# Editing a minibinder against an HMA domain-containing protein

The target was an HMA domain-containing protein from Mesangiospermae, or possibly one domain of it.

Target sequence: MSEKYCCMVMRINVDCNSCCRKLRRIILRMKAIENHMIEKQQRRVFVFGRFEPGDVAIKIKKKMNRRVEILEVQEMEGEAQNEGE

Starting binder: NSPLSAREQVAIMGAFAEIVFLKEMPGMSRRAAEREARRRVREFARGFRRQLREVARELSEAADNN

Here is the predicted structure of the unmutated complex.
């Protein structure tokens, strides 16, 4: 399991409510994704969690049976390191 | 169930969204791009908070349905 938090945005053609509901169900079953934001009108989805970007994109492509394009990825240090206070 | 609070999640996703939005504004001055990106981030943050409530409502409705 990846220890680093990752934010990713993907382009995927989700322009109707049923497509968005299907995508949301797929995302919610992926435990590595901790949160997401679907932008239906811009046909893209933001995901946040501890995952490998390629693995997430491939799974969504297969389950949605449609093209997925990774638009941006940002990795962060997700280690427990809060020593402040 | 996330180790991060809702406020923290909104901030993290908003910061990432700002990076994404700034890349969608070639040809704008730095000042204009920053202003527009902040506007889009506020809209994004409102949508994200709305989605969090929607998911919570859907889970509550599933629990209430016999």
């Amino acid at each position: 399991m990846s220890e680093k938090y990752c934010c990713m945005v993907m382009r995927i053609n989700v322009d109707c409510n049923s497509c968005c509901r299907k995508l949301r169900r797929i995302i919610l079953r992926m435990k590595a994704i901790e949160n997401h934001m679907i932008e239906k009108q811009q046909r893209r989805v933001f995901v946040f969690g501890r995952f490998e970007p390629g693995d997430v994109a491939i799974k969504i492509k297969k389950k949605m049976n449609r093209r997925v394009e990774i638009l941006e990825v940002q990795e962060m240090e997700g280690e427990a390191q809060n020593e402040g206070e | 169930n996330s180790p991060l609070s809702a406020r923290e999640q909104v901030a993290i996703m908003g910061a990432f969204a700002e990076i994404v939005f700034l890349k969608e504004m070639p040809g704008m001055s730095r000042r204009a791009a920053e202003r527009e990106a902040r506007r889009r981030v506020r809209e994004f943050a409102r949508g994200f908070r709305r989605q969090l409530r929607e998911v919570a409502r859907e889970l509550s409705e599933a629990a209430d349905n016999n």

Every structure and every shift in binding described here came from computation, not from measurement.

## F44K

The first mutant put lysine in place of F44, a binder residue on helix 2 that lay against the target's M37, E39 and F46. Predicted binding was greatly reduced. The mutant could not be placed with confidence, probably because a flexible, charged side chain was a poor substitute for a ring covering nonpolar surface.

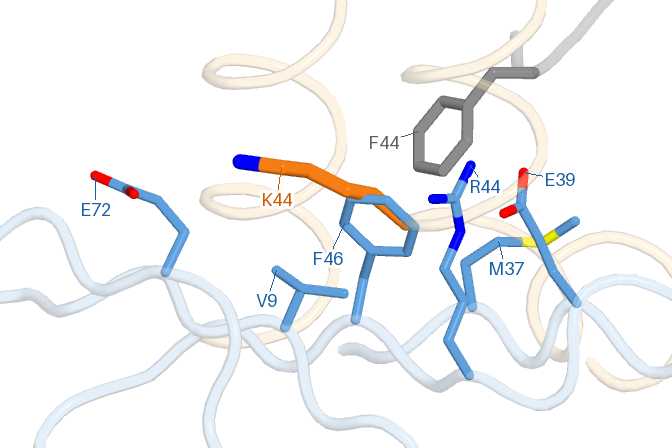
F44K laid onto the earlier pose, with the old side chain gray, the new one orange and target residues, including M37, E39 and F46, blue. Throughout, dashed lines are the polar contacts of just the one model drawn; the description keeps to bonds found in a majority of the models.

## I12E

Over on helix 1, I12 touched the target's F48 and M76, and this edit made it glutamate. Predicted binding was essentially unchanged, so the starting sequence remained the working design. The glutamate kept only the M76 contact, which suggests that this position tolerated the loss of some nonpolar packing.

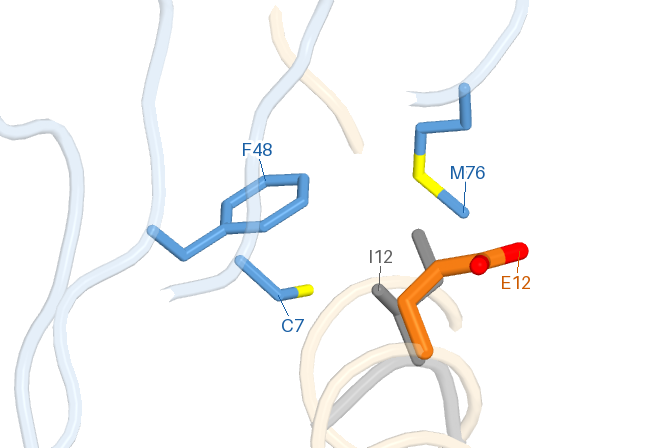
I12E beside target residues C7, F48 and M76.

## E24L

Further along helix 1, E24 formed a salt bridge with the target's R44. Changing it to leucine was predicted to weaken binding severely. No reliable arrangement of the complex emerged. Leucine cannot pair with arginine's charge, so the missing bridge was the likely cause.

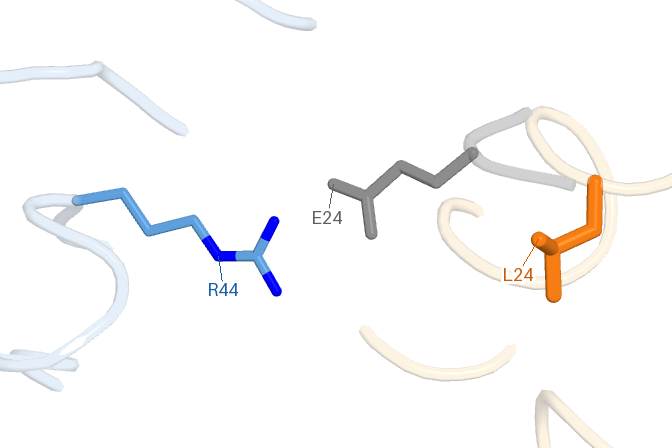
E24L laid onto the earlier pose, with the target's R44.

## A17L

The small A17 on helix 1 rested against the target's F46. With leucine there, the modelled interaction got much weaker, and the binder's placement became uncertain. Both residues are nonpolar, so the trouble was presumably size: a space that suits one methyl group may not hold a branched chain.

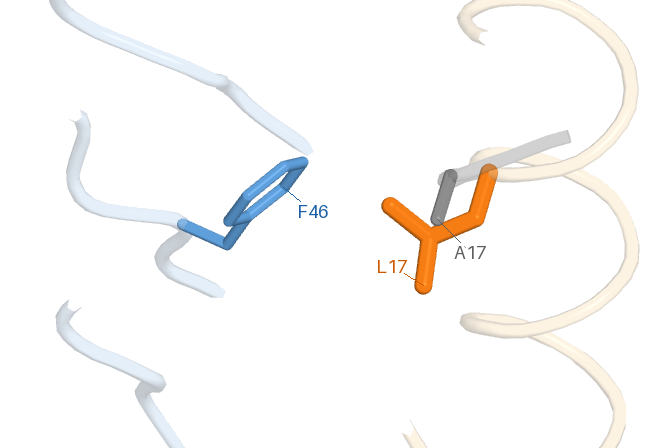
A17L next to the target's F46.

## F16M

Methionine next replaced F16, whose ring reached from helix 1 to C7, M8, V9, F46, E72 and Q74 on the target's strands. The result was a predicted loss in binding. Methionine reached most of the same residues, but contacts shifted elsewhere, and the binder's E24 lost its salt bridge. A flexible chain may have seated the helix less well than the flat ring.

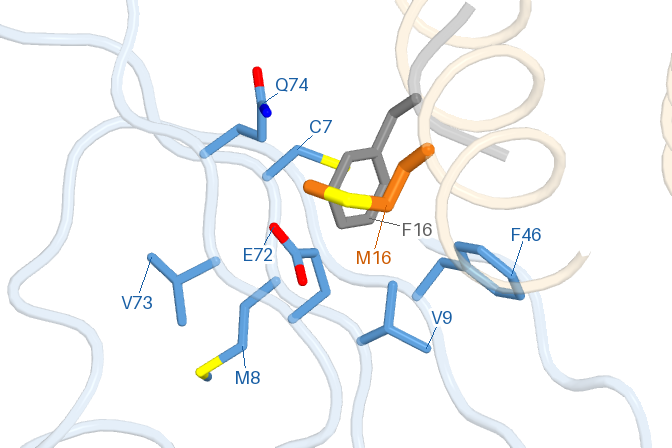
F16M among target residues C7, M8, V9, F46, E72, V73 and Q74.

## G47E

On helix 2, G47 only grazed the target's M37. Glutamate in its place was predicted to boost binding greatly, and this mutant became the working design. The new side chain lay against M37, while the binder's F44 lost touch with the target's E39. Added packing, negative charge and glutamate's greater liking for helices could each have contributed.

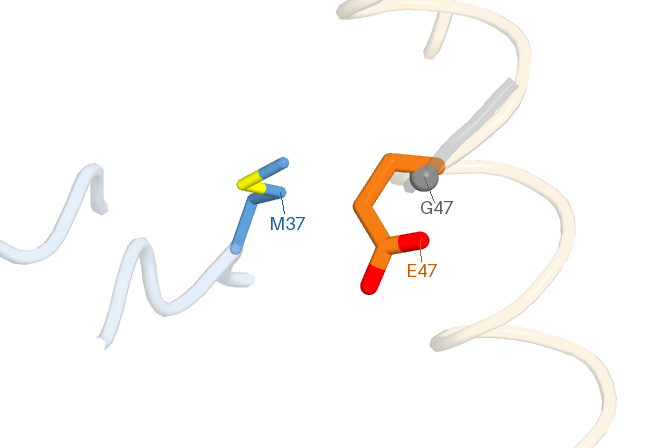
G47E alongside the target's M37.

## E24Y

With G47E carried forward, tyrosine replaced the binder's E24, the partner of the target's R44. Predicted binding fell sharply. The tyrosine found no lasting contact, and a hydrogen bond from the binder's S2 to the target's E34 also disappeared. As with leucine, the loss of the charge pair seemed the best explanation.

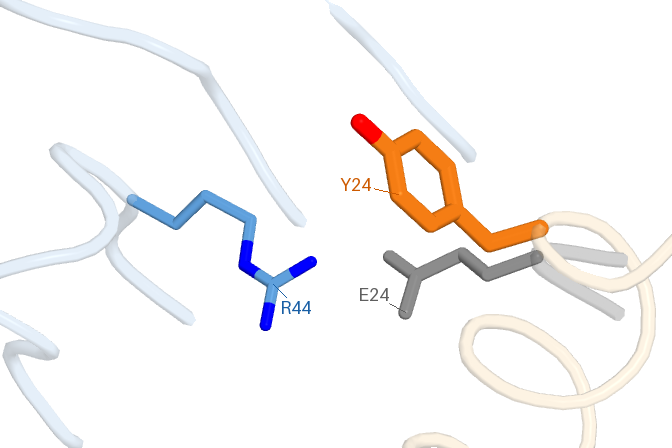
E24Y shown with the target's R44.

## R7K

R7, on the binder's first helix, had no steady partner on the target. Exchanging it for lysine left predicted binding about the same, and the edit was not kept. Lysine found no partner either. The binder's S2 hydrogen bond vanished here too, suggesting that it contributed little.

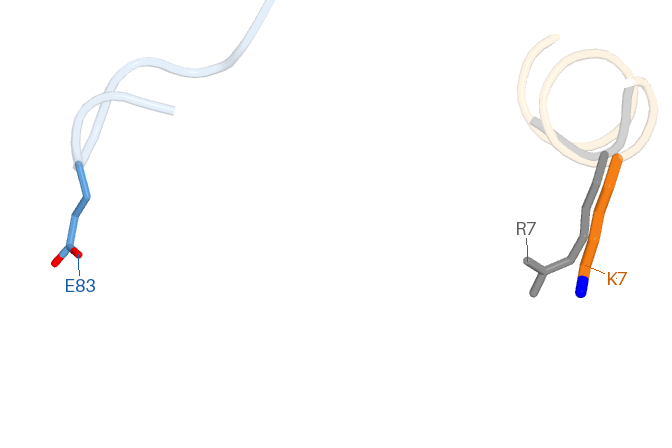
R7K shown with the target's E83.

## E47K

This edit reversed the charge of the binder's E47, which sat against the target's M37. It was predicted to diminish binding substantially. Yet lysine still touched M37, so the contacts did not explain the result. A preference for negative charge was plausible, although the glutamate had shown no salt bridge to the target.

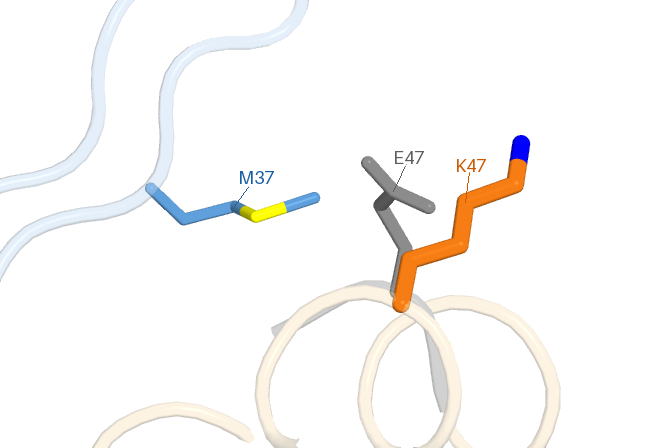
E47K beside the target's M37.

## Q9T

Q9 on helix 1 made a hydrogen bond to the target's N35. With threonine there, the modelled interaction was about as strong as before, and the working design kept glutamine. The shorter side chain leaned against N35 instead, perhaps making up for the lost bond.

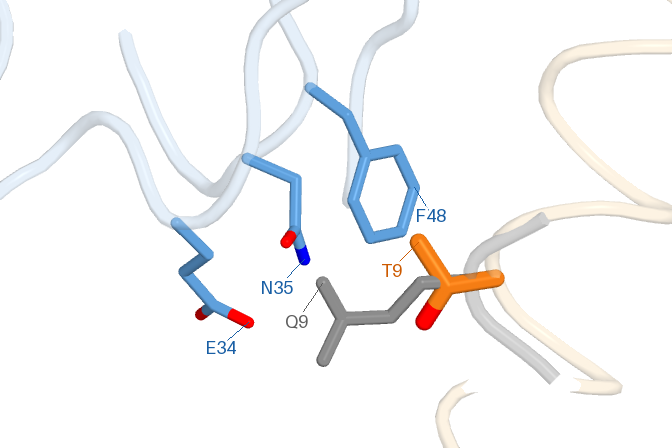
Q9T with target residues E34, N35 and F48.

## F16Y

Tyrosine added a hydroxyl to the binder's F16, which in the working design touched the target's C7, M8, V9, F46, E72, V73 and Q74. The predicted loss was large. The binder shifted, and the ring now met the target's C7, F48, Q74 and M76. The original site probably had no room for the hydroxyl, or no way to satisfy its hydrogen bonding.

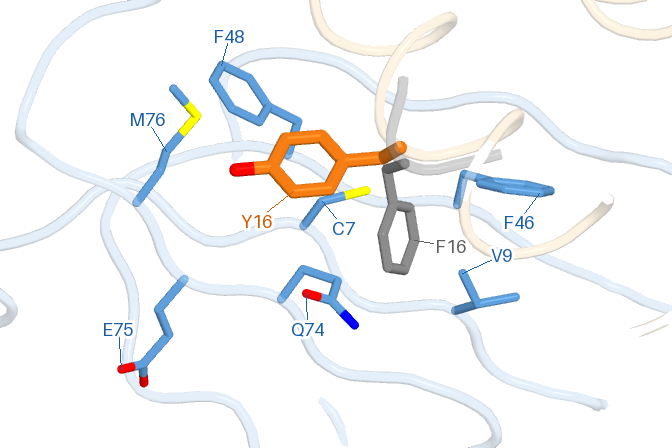
F16Y among target residues including C7, V9, F46, F48, Q74 and M76.

## E47W

Back on helix 2, tryptophan replaced E47, the neighbour of the target's M37. The modelled interaction got far weaker, and no dependable pose was found. The bulky ring may have been hard to fit, and, like lysine, it removed a negative charge that this position seemed to favor.

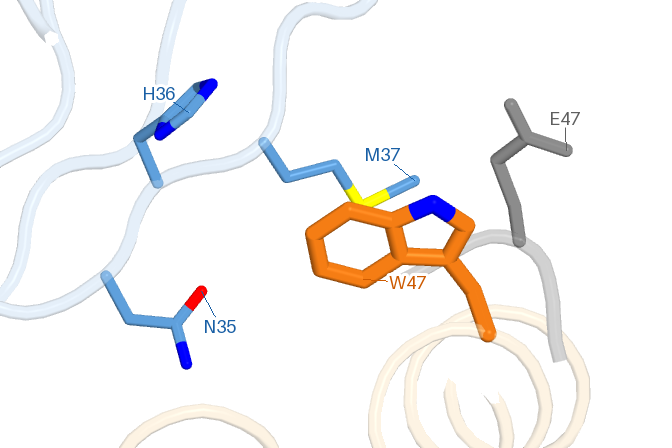
E47W with target residues N35, H36 and M37.

## P3R

In the binder's opening loop, P3 just brushed the target's Y5. Predicted binding was practically unchanged by arginine, and the edit was set aside. The arginine made no stable contact, so apparently little was lost or added at this edge of the interface.

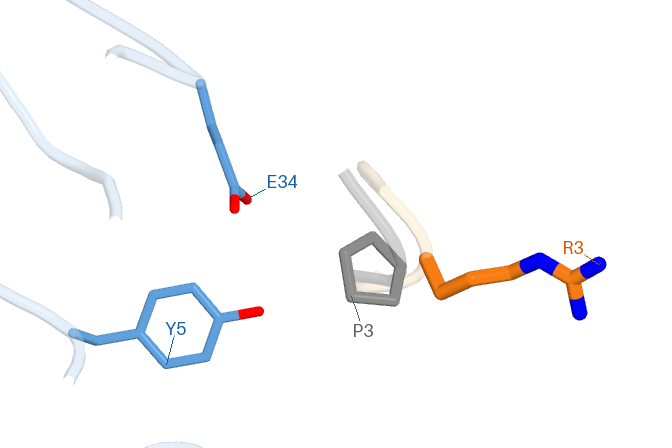
P3R with target residues Y5 and E34.

## L4F

Next in that loop, L4 nestled against the target's Y5 and F48. Phenylalanine there improved predicted binding, and L4F joined G47E in the working design. The ring kept both partners, and the binder's P3 now settled against Y5. A larger, aromatic side chain likely fitted these two aromatic neighbours more snugly.

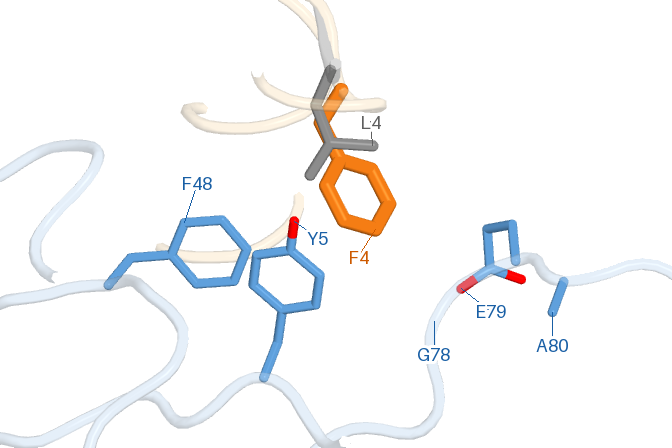
L4F with target residues including Y5 and F48.

## F16W

Tryptophan then replaced the binder's F16, still seated among the target's C7, M8, V9, F46, E72, V73 and Q74. This edit was predicted to weaken binding drastically. Of those partners, only C7 and Q74 remained. Taken with methionine and tyrosine, the result suggested a site closely matched to phenylalanine's size and shape.

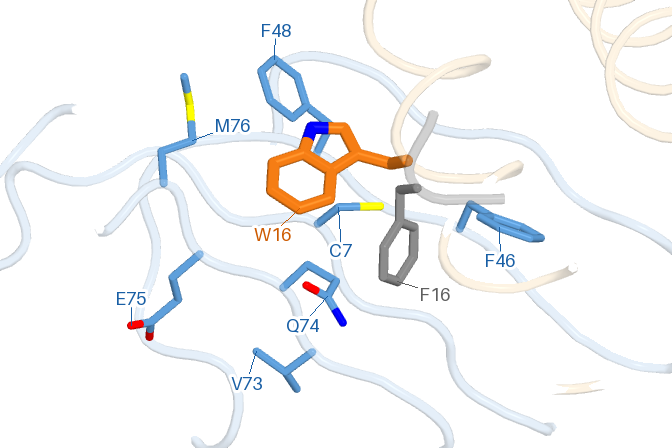
F16W among target residues including C7, F46, V73 and Q74.

## L52M

On helix 2, L52 made only glancing contact with the target's N35. Methionine was predicted to strengthen binding, and the edit was kept. It lay more fully against N35, perhaps because its unbranched chain could reach where leucine's could not.

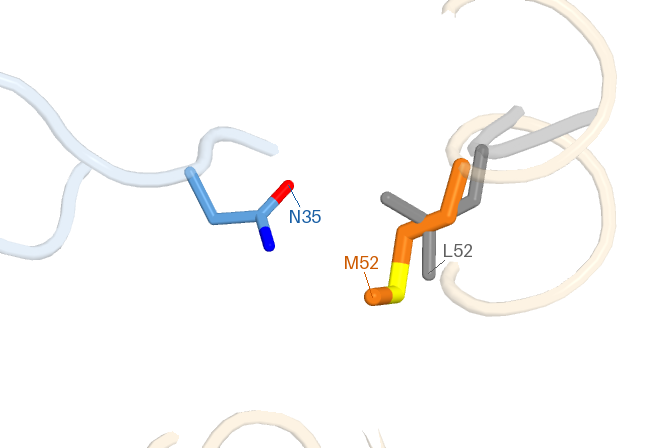
L52M next to the target's N35.

## G47E, L4F and L52M together

The best design overall carried these three edits. Its predicted binding was greatly improved over the start, and its interface was modelled with confidence.

Final binder: NSPFSAREQVAIMGAFAEIVFLKEMPGMSRRAAEREARRRVREFAREFRRQMREVARELSEAADNN

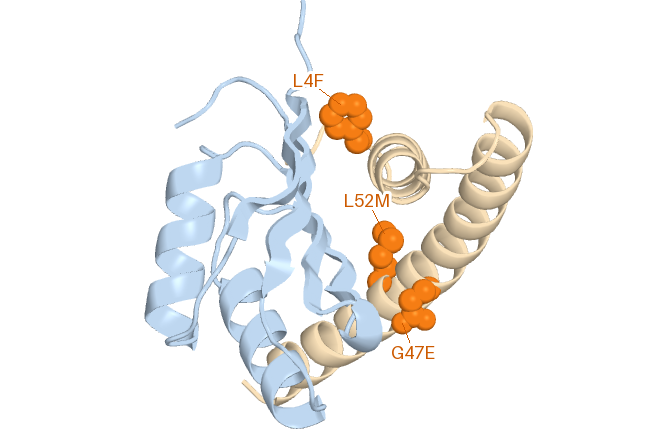
The whole final complex, with the target pale blue, the binder pale orange and the side chains changed by L4F, G47E and L52M as orange spheres.

So what did this target want from a binder? On helix 1, the predictions favored phenylalanine at 16 against the target's strands, a small residue at 17 facing the target's F46, and glutamate at 24 to pair with its R44. On helix 2, they favored phenylalanine at 44 and glutamate at 47, both against the target's M37, and methionine at 52 beside its N35. In the loop, they preferred an aromatic ring at 4. The binder's M13, K23, F48 and Q51 also lined the modelled interface but were never varied, while positions 3, 7, 9 and 12 each tolerated the one edit tried.

The predictions argued against extra bulk at 17, lysine at 44, giving up the negative charge at 24 or 47, and even close relatives of phenylalanine at 16.